The starting design was a helical minibinder of 70 residues, set against a DUF2493 domain-containing protein from Gammaproteobacteria.

Target sequence: MRLLICAGRHFKDAERLCLALDQCHGLQPVALLGHLLHAGSGLPDEAERWCRERGADSRAYDYPERSGSDNALREYGEAVLGDAAPDLLLVFPGGRLASELIQVAHAADVPLMLAYRPLSAP

Starting design: SKLKRSIDILAKEAEDPKKAKKAKKELIKVLKEYQSNPEIKRLLNKVKAQGSSNTDAVLSYLNELDDIIN

Predicted structure:
Amino acid sequence: MRLLICAGRHFKDAERLCLALDQCHGLQPVALLGHLLHAGSGLPDEAERWCRERGADSRAYDYPERSGSDNALREYGEAVLGDAAPDLLLVFPGGRLASELIQVAHAADVPLMLAYRPLSAP
Amino acid sequence: SKLKRSIDILAKEAEDPKKAKKAKKELIKVLKEYQSNPEIKRLLNKVKAQGSSNTDAVLSYLNELDDIIN
């Protein structure tokens, strides 16, 4: 499958990243991993290592420029989703970019998996 | 900046599940300090309205704050 992943700047948990990737890979082998991960998190390197170890192709997407508007983030999310053409979007805790990408994926009928606990009130 | 440092400190604190609720309370205090910024005030209202205090919720709020000030 073609998998796209996204996380916010302050999600840095490589173990959670790799566990979630292994779960997806066990359900359907990942042929291409597209990733929207902030360079300062160290997770882009972890995602690339994961791909090398499992024989998957990778596609790194730049985390968008700071001071972007919600509309600019939505347009970027649309472009990434179109280019990655994922069978599944996997989302870790994220900010405004992740929120826009979830909405874009829903509108495009792309299956979504949240790799974090629900944000709803108890 | 002081705000950037506060975000980094709170993000590290929130990674500990036992400290995540405390990190949310501290985040609310920081947001109140900077609420003259309309986007930060909007985030403050969102954080207060949402009940979740776990690590993932707090990291998501901190990511939104960081996106506002960048």
């Amino acid at each position: 499958m073609r998998l796209l992943i996204c996380a916010g700047r302050h999600f840095k948990d490589a173990e959670r990243l790799c566990l979630a990737l292994d779960q997806c890979h066990g359900l359907q082998p990942v042929a291409l991993l597209g990733h929207l991960l902030h360079a300062g998190s160290g997770l882009p390197d972890e995602a690339e290592r994961w791909c090398r170890e499992r024989g998957a192709d990778s596609r790194a997407y730049d985390y968008p420029e700071r001071s972007g508007s919600d509309n600019a983030l939505r347009e970027y999310g649309e472009a990434v989703l179109g280019d990655a053409a994922p069978d599944l979007l996997l989302v870790f805790p994220g900010g405004r970019l992740a929120s826009e990408l979830i909405q874009v994926a829903h509108a495009a009928d792309v299956p979504l998996m949240l790799a974090y606990r629900p944000l709803s009130a108890p | 900046s002081k705000l950037k440092r506060s975000i980094d400190i709170l993000a590290k604190e929130a990674e500990d599940p036992k400290k995540a609720k405390k990190a949310k309370k501290e985040l609310i205090k920081v947001l109140k300090e900077y609420q003259s910024n309309p986007e930060i005030k909007r985030l403050l209202n969102k954080v207060k309205a949402q009940g979740s205090s776990n690590t993932d919720a707090v990291l998501s709020y901190l990511n939104e704050l960081d996106d506002i000030i960048n």

All structures and outcomes described here were computed from predicted interfaces, not measured.

Helix 4 made most of the contact. Its D56 formed a salt bridge with target R16, its N63 hydrogen-bonded to the target backbone at R9, H10 and P93, and its D66 and D67 both paired with target R9. Binder I7, A11 and L59 gathered around target H10, while binder S52 reached the backbone of L119 in the target's C-terminal tail.

## Round 1: position 63

With N to E at binder position 63, predicted affinity stayed about where it was, and the change was not kept. The glutamate gained a salt bridge with target R9 and a hydrogen bond to target Y63, but gave up the asparagine's bonds to the target backbone at H10 and P93. Gains and losses may have cancelled.

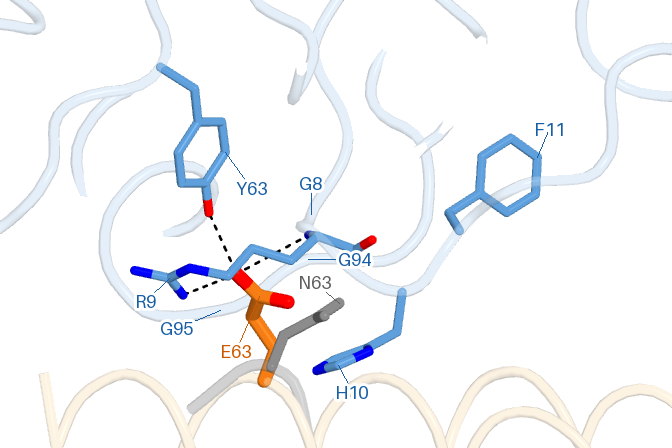
N to E at position 63, with the old side chain gray, the new one orange, and target residues including R9, H10 and Y63 blue. Dashes in these pictures mark polar contacts in a single prediction; the text counts only contacts that most of the models share.

## Round 2: position 63

Carrying N to D at position 63, the modelled complex appeared far more stable, and this became the working design. Aspartate reached target R9 and Y63 as glutamate had, but also hydrogen-bonded to the backbone of target G95 and, through its own backbone, to R9. Since both acids carry the same charge, the shorter side chain probably fitted these glycine-rich loops better.

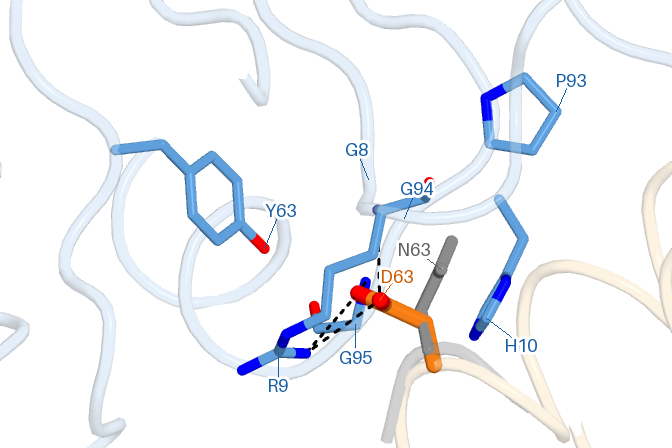
N to D at position 63, among target residues including R9, Y63, G94 and G95.

## Round 3: positions 56 and 67

Predicted binding strength for D to M at position 56 with D to W at position 67 was far lower than for the working design. The variant could not be placed reliably, so its contacts were unknown. Removing the acids that paired with target R16 and R9 was a plausible cause, and both aspartates stayed.

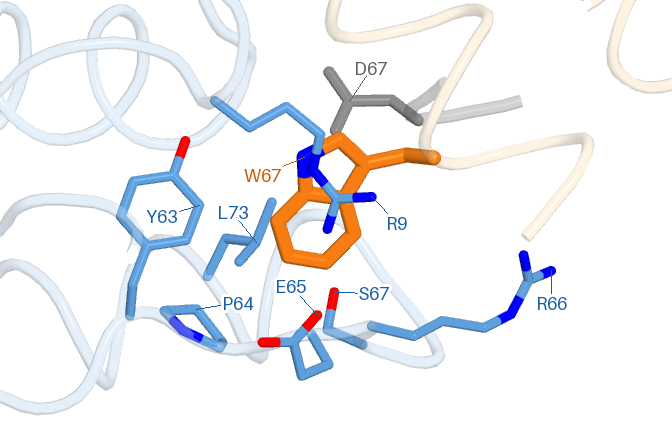
D to W at position 67, near target residues including R9, R66 and S67.

## Round 4: positions 13 and 33

Next came E to M at position 13 and E to K at position 33. They left predicted binding essentially unchanged and were dropped. Neither site, on helices 1 and 2 respectively, had a lasting contact with the target before or after.

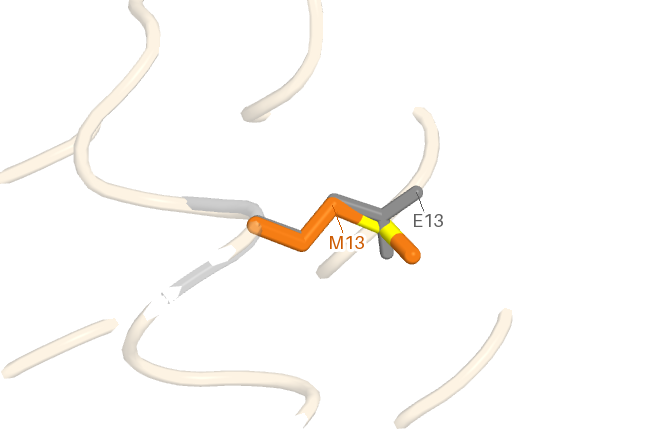
E to M at position 13, with no target residue close enough to draw.

## Round 5: position 46

With K to R at position 46, computed affinity held steady, and lysine was retained. The swap preserved the positive charge on helix 3, and neither side chain consistently reached the target.

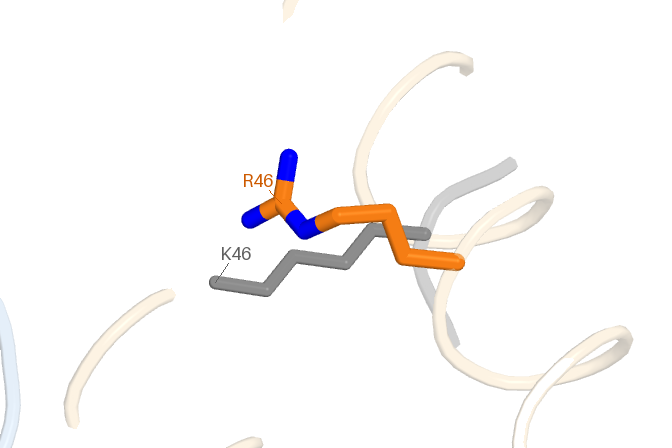
K to R at position 46, with no target residue within drawing range.

## Round 6: position 50

Carrying Q to E at position 50, the modelled complex appeared as stable as the working design, which stood unchanged. The glutamine in this binder loop only grazed target L119, and the glutamate made similarly faint contact with target L119 and S120.

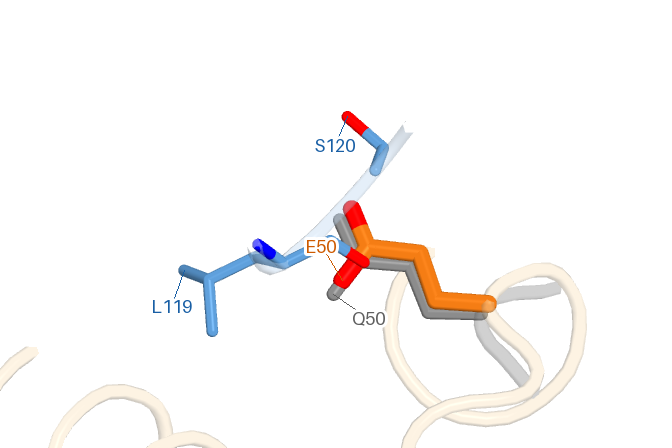
Q to E at position 50, beside target L119 and S120.

## Round 7: positions 15, 56 and 59

Predicted binding for E to I at position 15, D to L at position 56 and L to A at position 59 was far weaker, and the set was discarded. No dependable placement emerged. Binder E15 had merely brushed target K12, so the likelier costs were D56's salt bridge to target R16 and L59's packing against target H10.

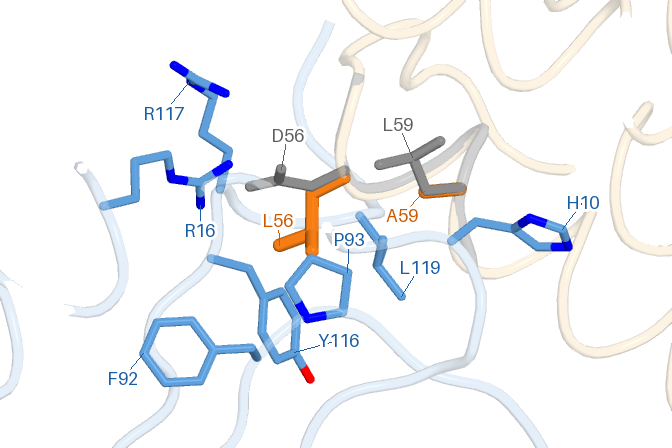
D to L at position 56 and L to A at position 59, laid onto the earlier design's pose near target H10, R16, P93 and Y116.

## Round 8: position 57

Consider A to Y at position 57. It hurt predicted binding and was not kept. Where alanine had just reached target L119, tyrosine lay against target Y116 and L119. Other contacts formed along helix 4, but binder I7 lost target H10, suggesting that the bulky ring shifted how the binder sat.

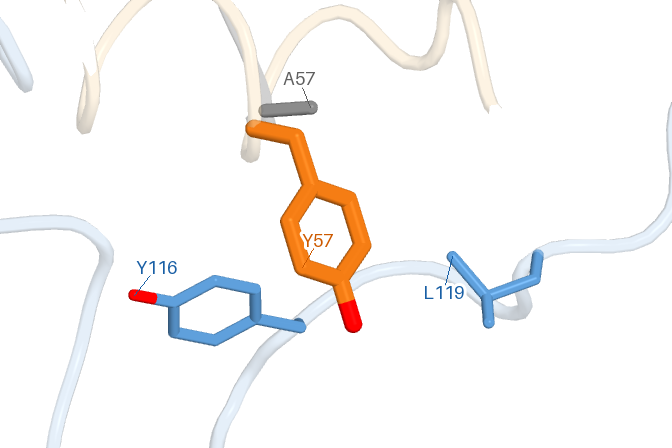
A to Y at position 57, beside target Y116 and L119.

## Round 9: positions 46, 50 and 60

With K to R at position 46, Q to E at position 50 and S to M at position 60, predicted affinity rose, and all three entered the working design. Binder S60 had hydrogen-bonded to the backbone of target G94; methionine instead settled against a nonpolar patch formed by target P93, Y116 and L119. Binder E50 now also leaned on L119, while binder R46 remained free. The first two changes had been neutral individually, which pointed to methionine, although it was never tested alone.

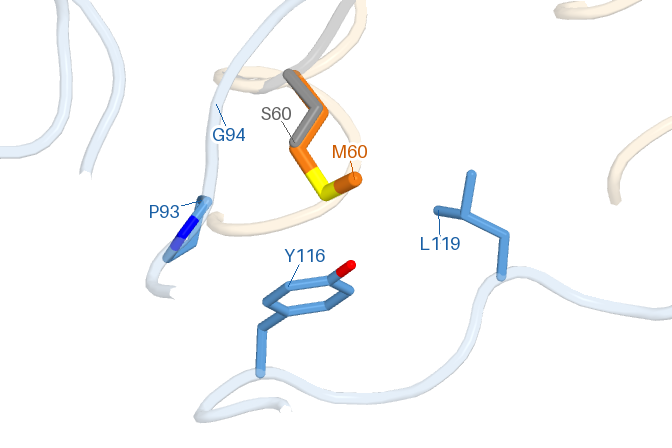
S to M at position 60, with target P93, G94, Y116 and L119.

## Round 10: positions 2 and 51

Carrying K to R at position 2 and G to E at position 51, the modelled complex appeared more stable, and both changes were adopted. Position 2 had no steady contact either way. Unlike the glycine, binder E51 rested against target S120 and hydrogen-bonded to it through its own backbone. Binder E50 also gained hydrogen bonds to S120, and binder R46 met target P122. A closer hold on the tail probably explained the gain, though neither change was isolated.

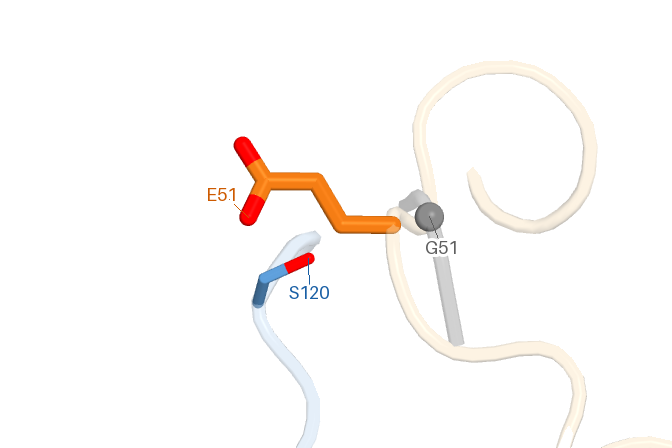
G to E at position 51, beside target S120.

## Round 11: position 61

Predicted binding strength for Y to W at position 61 was level with the working design, so tyrosine stayed. Either ring lay against target L119. The larger one found no new partner, and binder E51 lost its backbone bond to target S120 without evident cost.

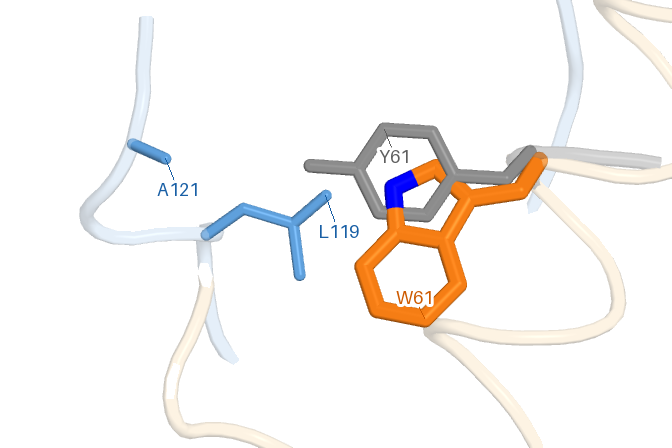
Y to W at position 61, beside target L119 and A121.

## Round 12: positions 57, 61 and 67

This round combined A to W at position 57, Y to V at position 61 and D to W at position 67. They badly hurt predicted binding and were rejected. Positions 57 and 61 both lost touch with target L119, and binder R46 and E50 shed contacts with the tail. Binder W67 lay against target E65, R66, L73 and R96, but this apparently could not offset those losses and the missing salt bridge to target R9.

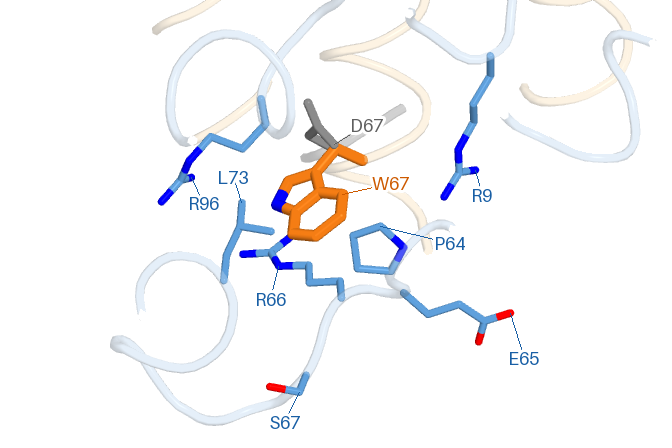
D to W at position 67, among target residues including R9, E65, R66, L73 and R96.

## Round 13: positions 11 and 49

With A to V at position 11 and A to L at position 49, expected affinity stayed about the same, and neither was carried forward. Valine met target H10 as alanine had, and position 49 on helix 3 still only skimmed target S120 and A121. The added bulk found nothing new to cover.

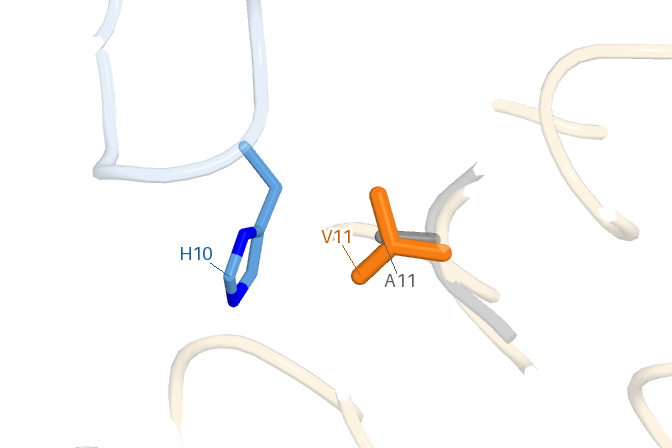
A to V at position 11, beside target H10.

## Round 14: positions 7, 46 and 62

Carrying I to V at position 7, R to A at position 46 and L to Q at position 62, the modelled complex appeared far less stable and was set aside. The shorter valine no longer reached target H10, and alanine lost the arginine's hydrogen bond to the backbone of target A121 and its contact with target P122. Binder Q62 pressed on H10 and binder E51 paired with target R117, apparently without making up the difference.

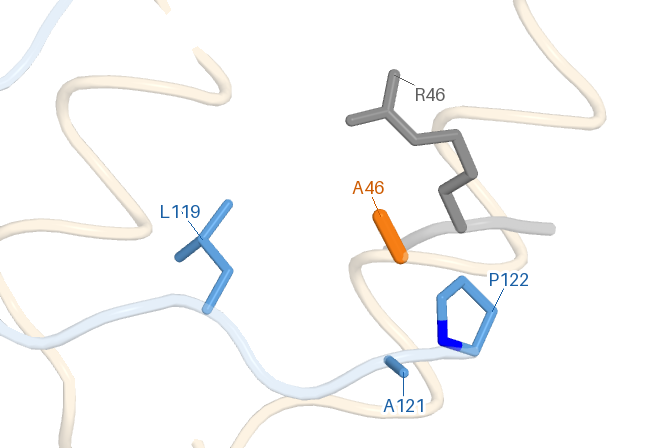
R to A at position 46, with target L119, A121 and P122.

## Round 15: position 50

Predicted binding strength for E to L at position 50 was lower, so glutamate stayed. Leucine still lay against target L119 and S120, but the hydrogen bonds to target S120 and A121 vanished, and binder R46 and E51 also lost contacts with the tail. This single change suggested that the loop now depended on polar bonding as well as packing.

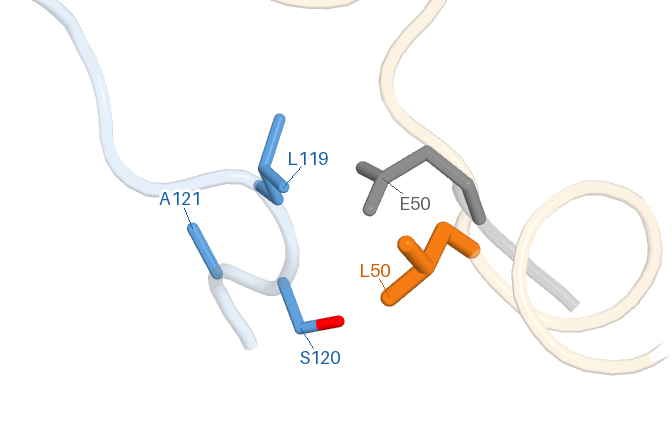
E to L at position 50, with target L119, S120 and A121.

## Round 16: positions 57 and 61

Take A to I at position 57 together with Y to V at position 61. The pair sharply weakened predicted binding and was dropped. Neither new side chain held target L119, and binder R46 and E50 lost contacts with target P122 and S120, respectively. As in round 12, added bulk at 57, loss of the ring at 61, or both may have dislodged the tail.

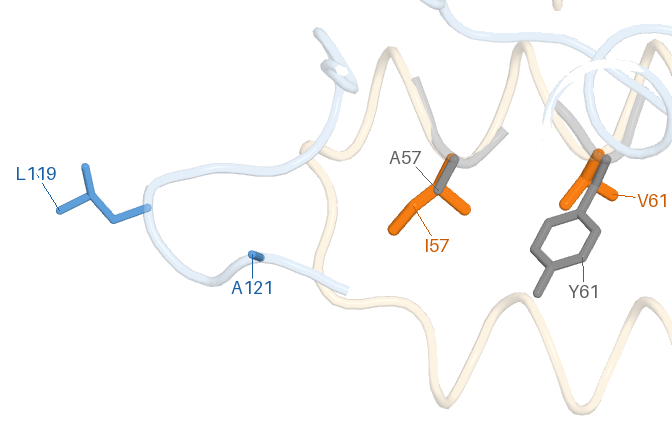
A to I at position 57 and Y to V at position 61, with target L119 and A121.

## Round 17: positions 46 and 67

With R to Y at position 46 and D to L at position 67, predicted affinity fell steeply, and neither was kept. Tyrosine preserved the contact with target P122 but not the bond to the backbone of target A121. Leucine touched target R66, S67, L73 and R96, but forfeited the salt bridge to target R9 and the hydrogen bonds to S67 and R96. Packing seemed a poor substitute for the lost polar links, even with a new salt bridge from binder E64 to target R96.

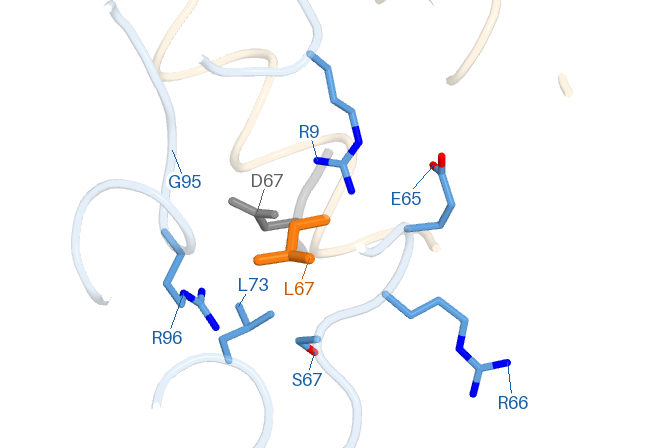
D to L at position 67, among target residues including R9, S67, L73 and R96.

## Round 18: positions 11 and 49

Carrying A to Y at position 11 and A to V at position 49, the modelled complex appeared far less stable, and both alanines stayed. Tyrosine added a hydrogen bond to target H10, while position 49 remained at the fringe of the tail. However, binder L59 lost H10, binder D63 lost target G8, and binder E50 lost its bond to target A121. Given the tolerance seen in round 13, the ring may have crowded H10, though a cost from valine at 49 could not be excluded.

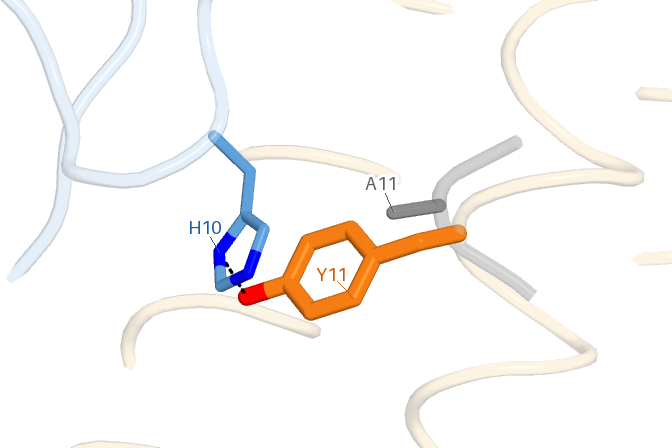
A to Y at position 11, beside target H10.

## The final design and what the target favors

The best design came from round 10 and was predicted to bind far better than the start. It carried R2, R46, E50, E51, M60 and D63.

Final design: SRLKRSIDILAKEAEDPKKAKKAKKELIKVLKEYQSNPEIKRLLNRVKAEESSNTDAVLMYLDELDDIIN

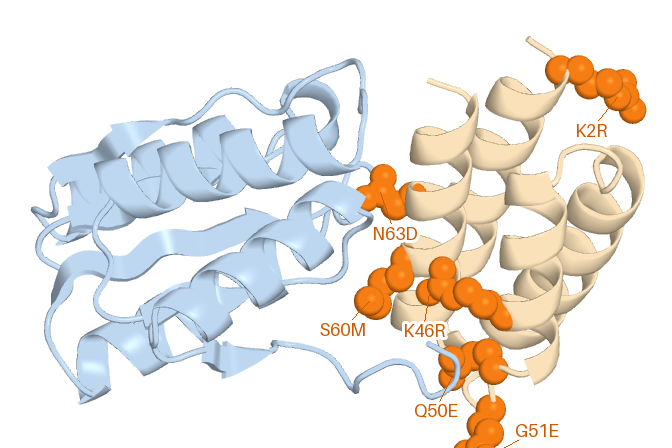
The whole final complex, with the target pale blue, the binder pale orange, and side chains that differ from the start as orange spheres.

The predictions favored an acidic face on binder helix 4. The clearest evidence was for a short acid at 63, beside target R9 and the G94 and G95 loop, where glutamate brought no comparable gain. Binder D56 and D67 paired with target R16 and R9. Every variant that made either hydrophobic fared far worse, though always with other changes present. Around target H10, the favored arrangement was nonpolar binder I7 and L59, a small residue at 11, and a hydrogen bond from binder D66.

Toward the target's tail, the predictions favored methionine at 60 against target P93, Y116 and L119, an aromatic ring at 61, and binder R46, E50 and E51 for hydrogen bonds to target S120 and A121. They argued against enlarging binder A57 and against trading established polar links for hydrophobic bulk, since new contacts often came at the expense of existing ones.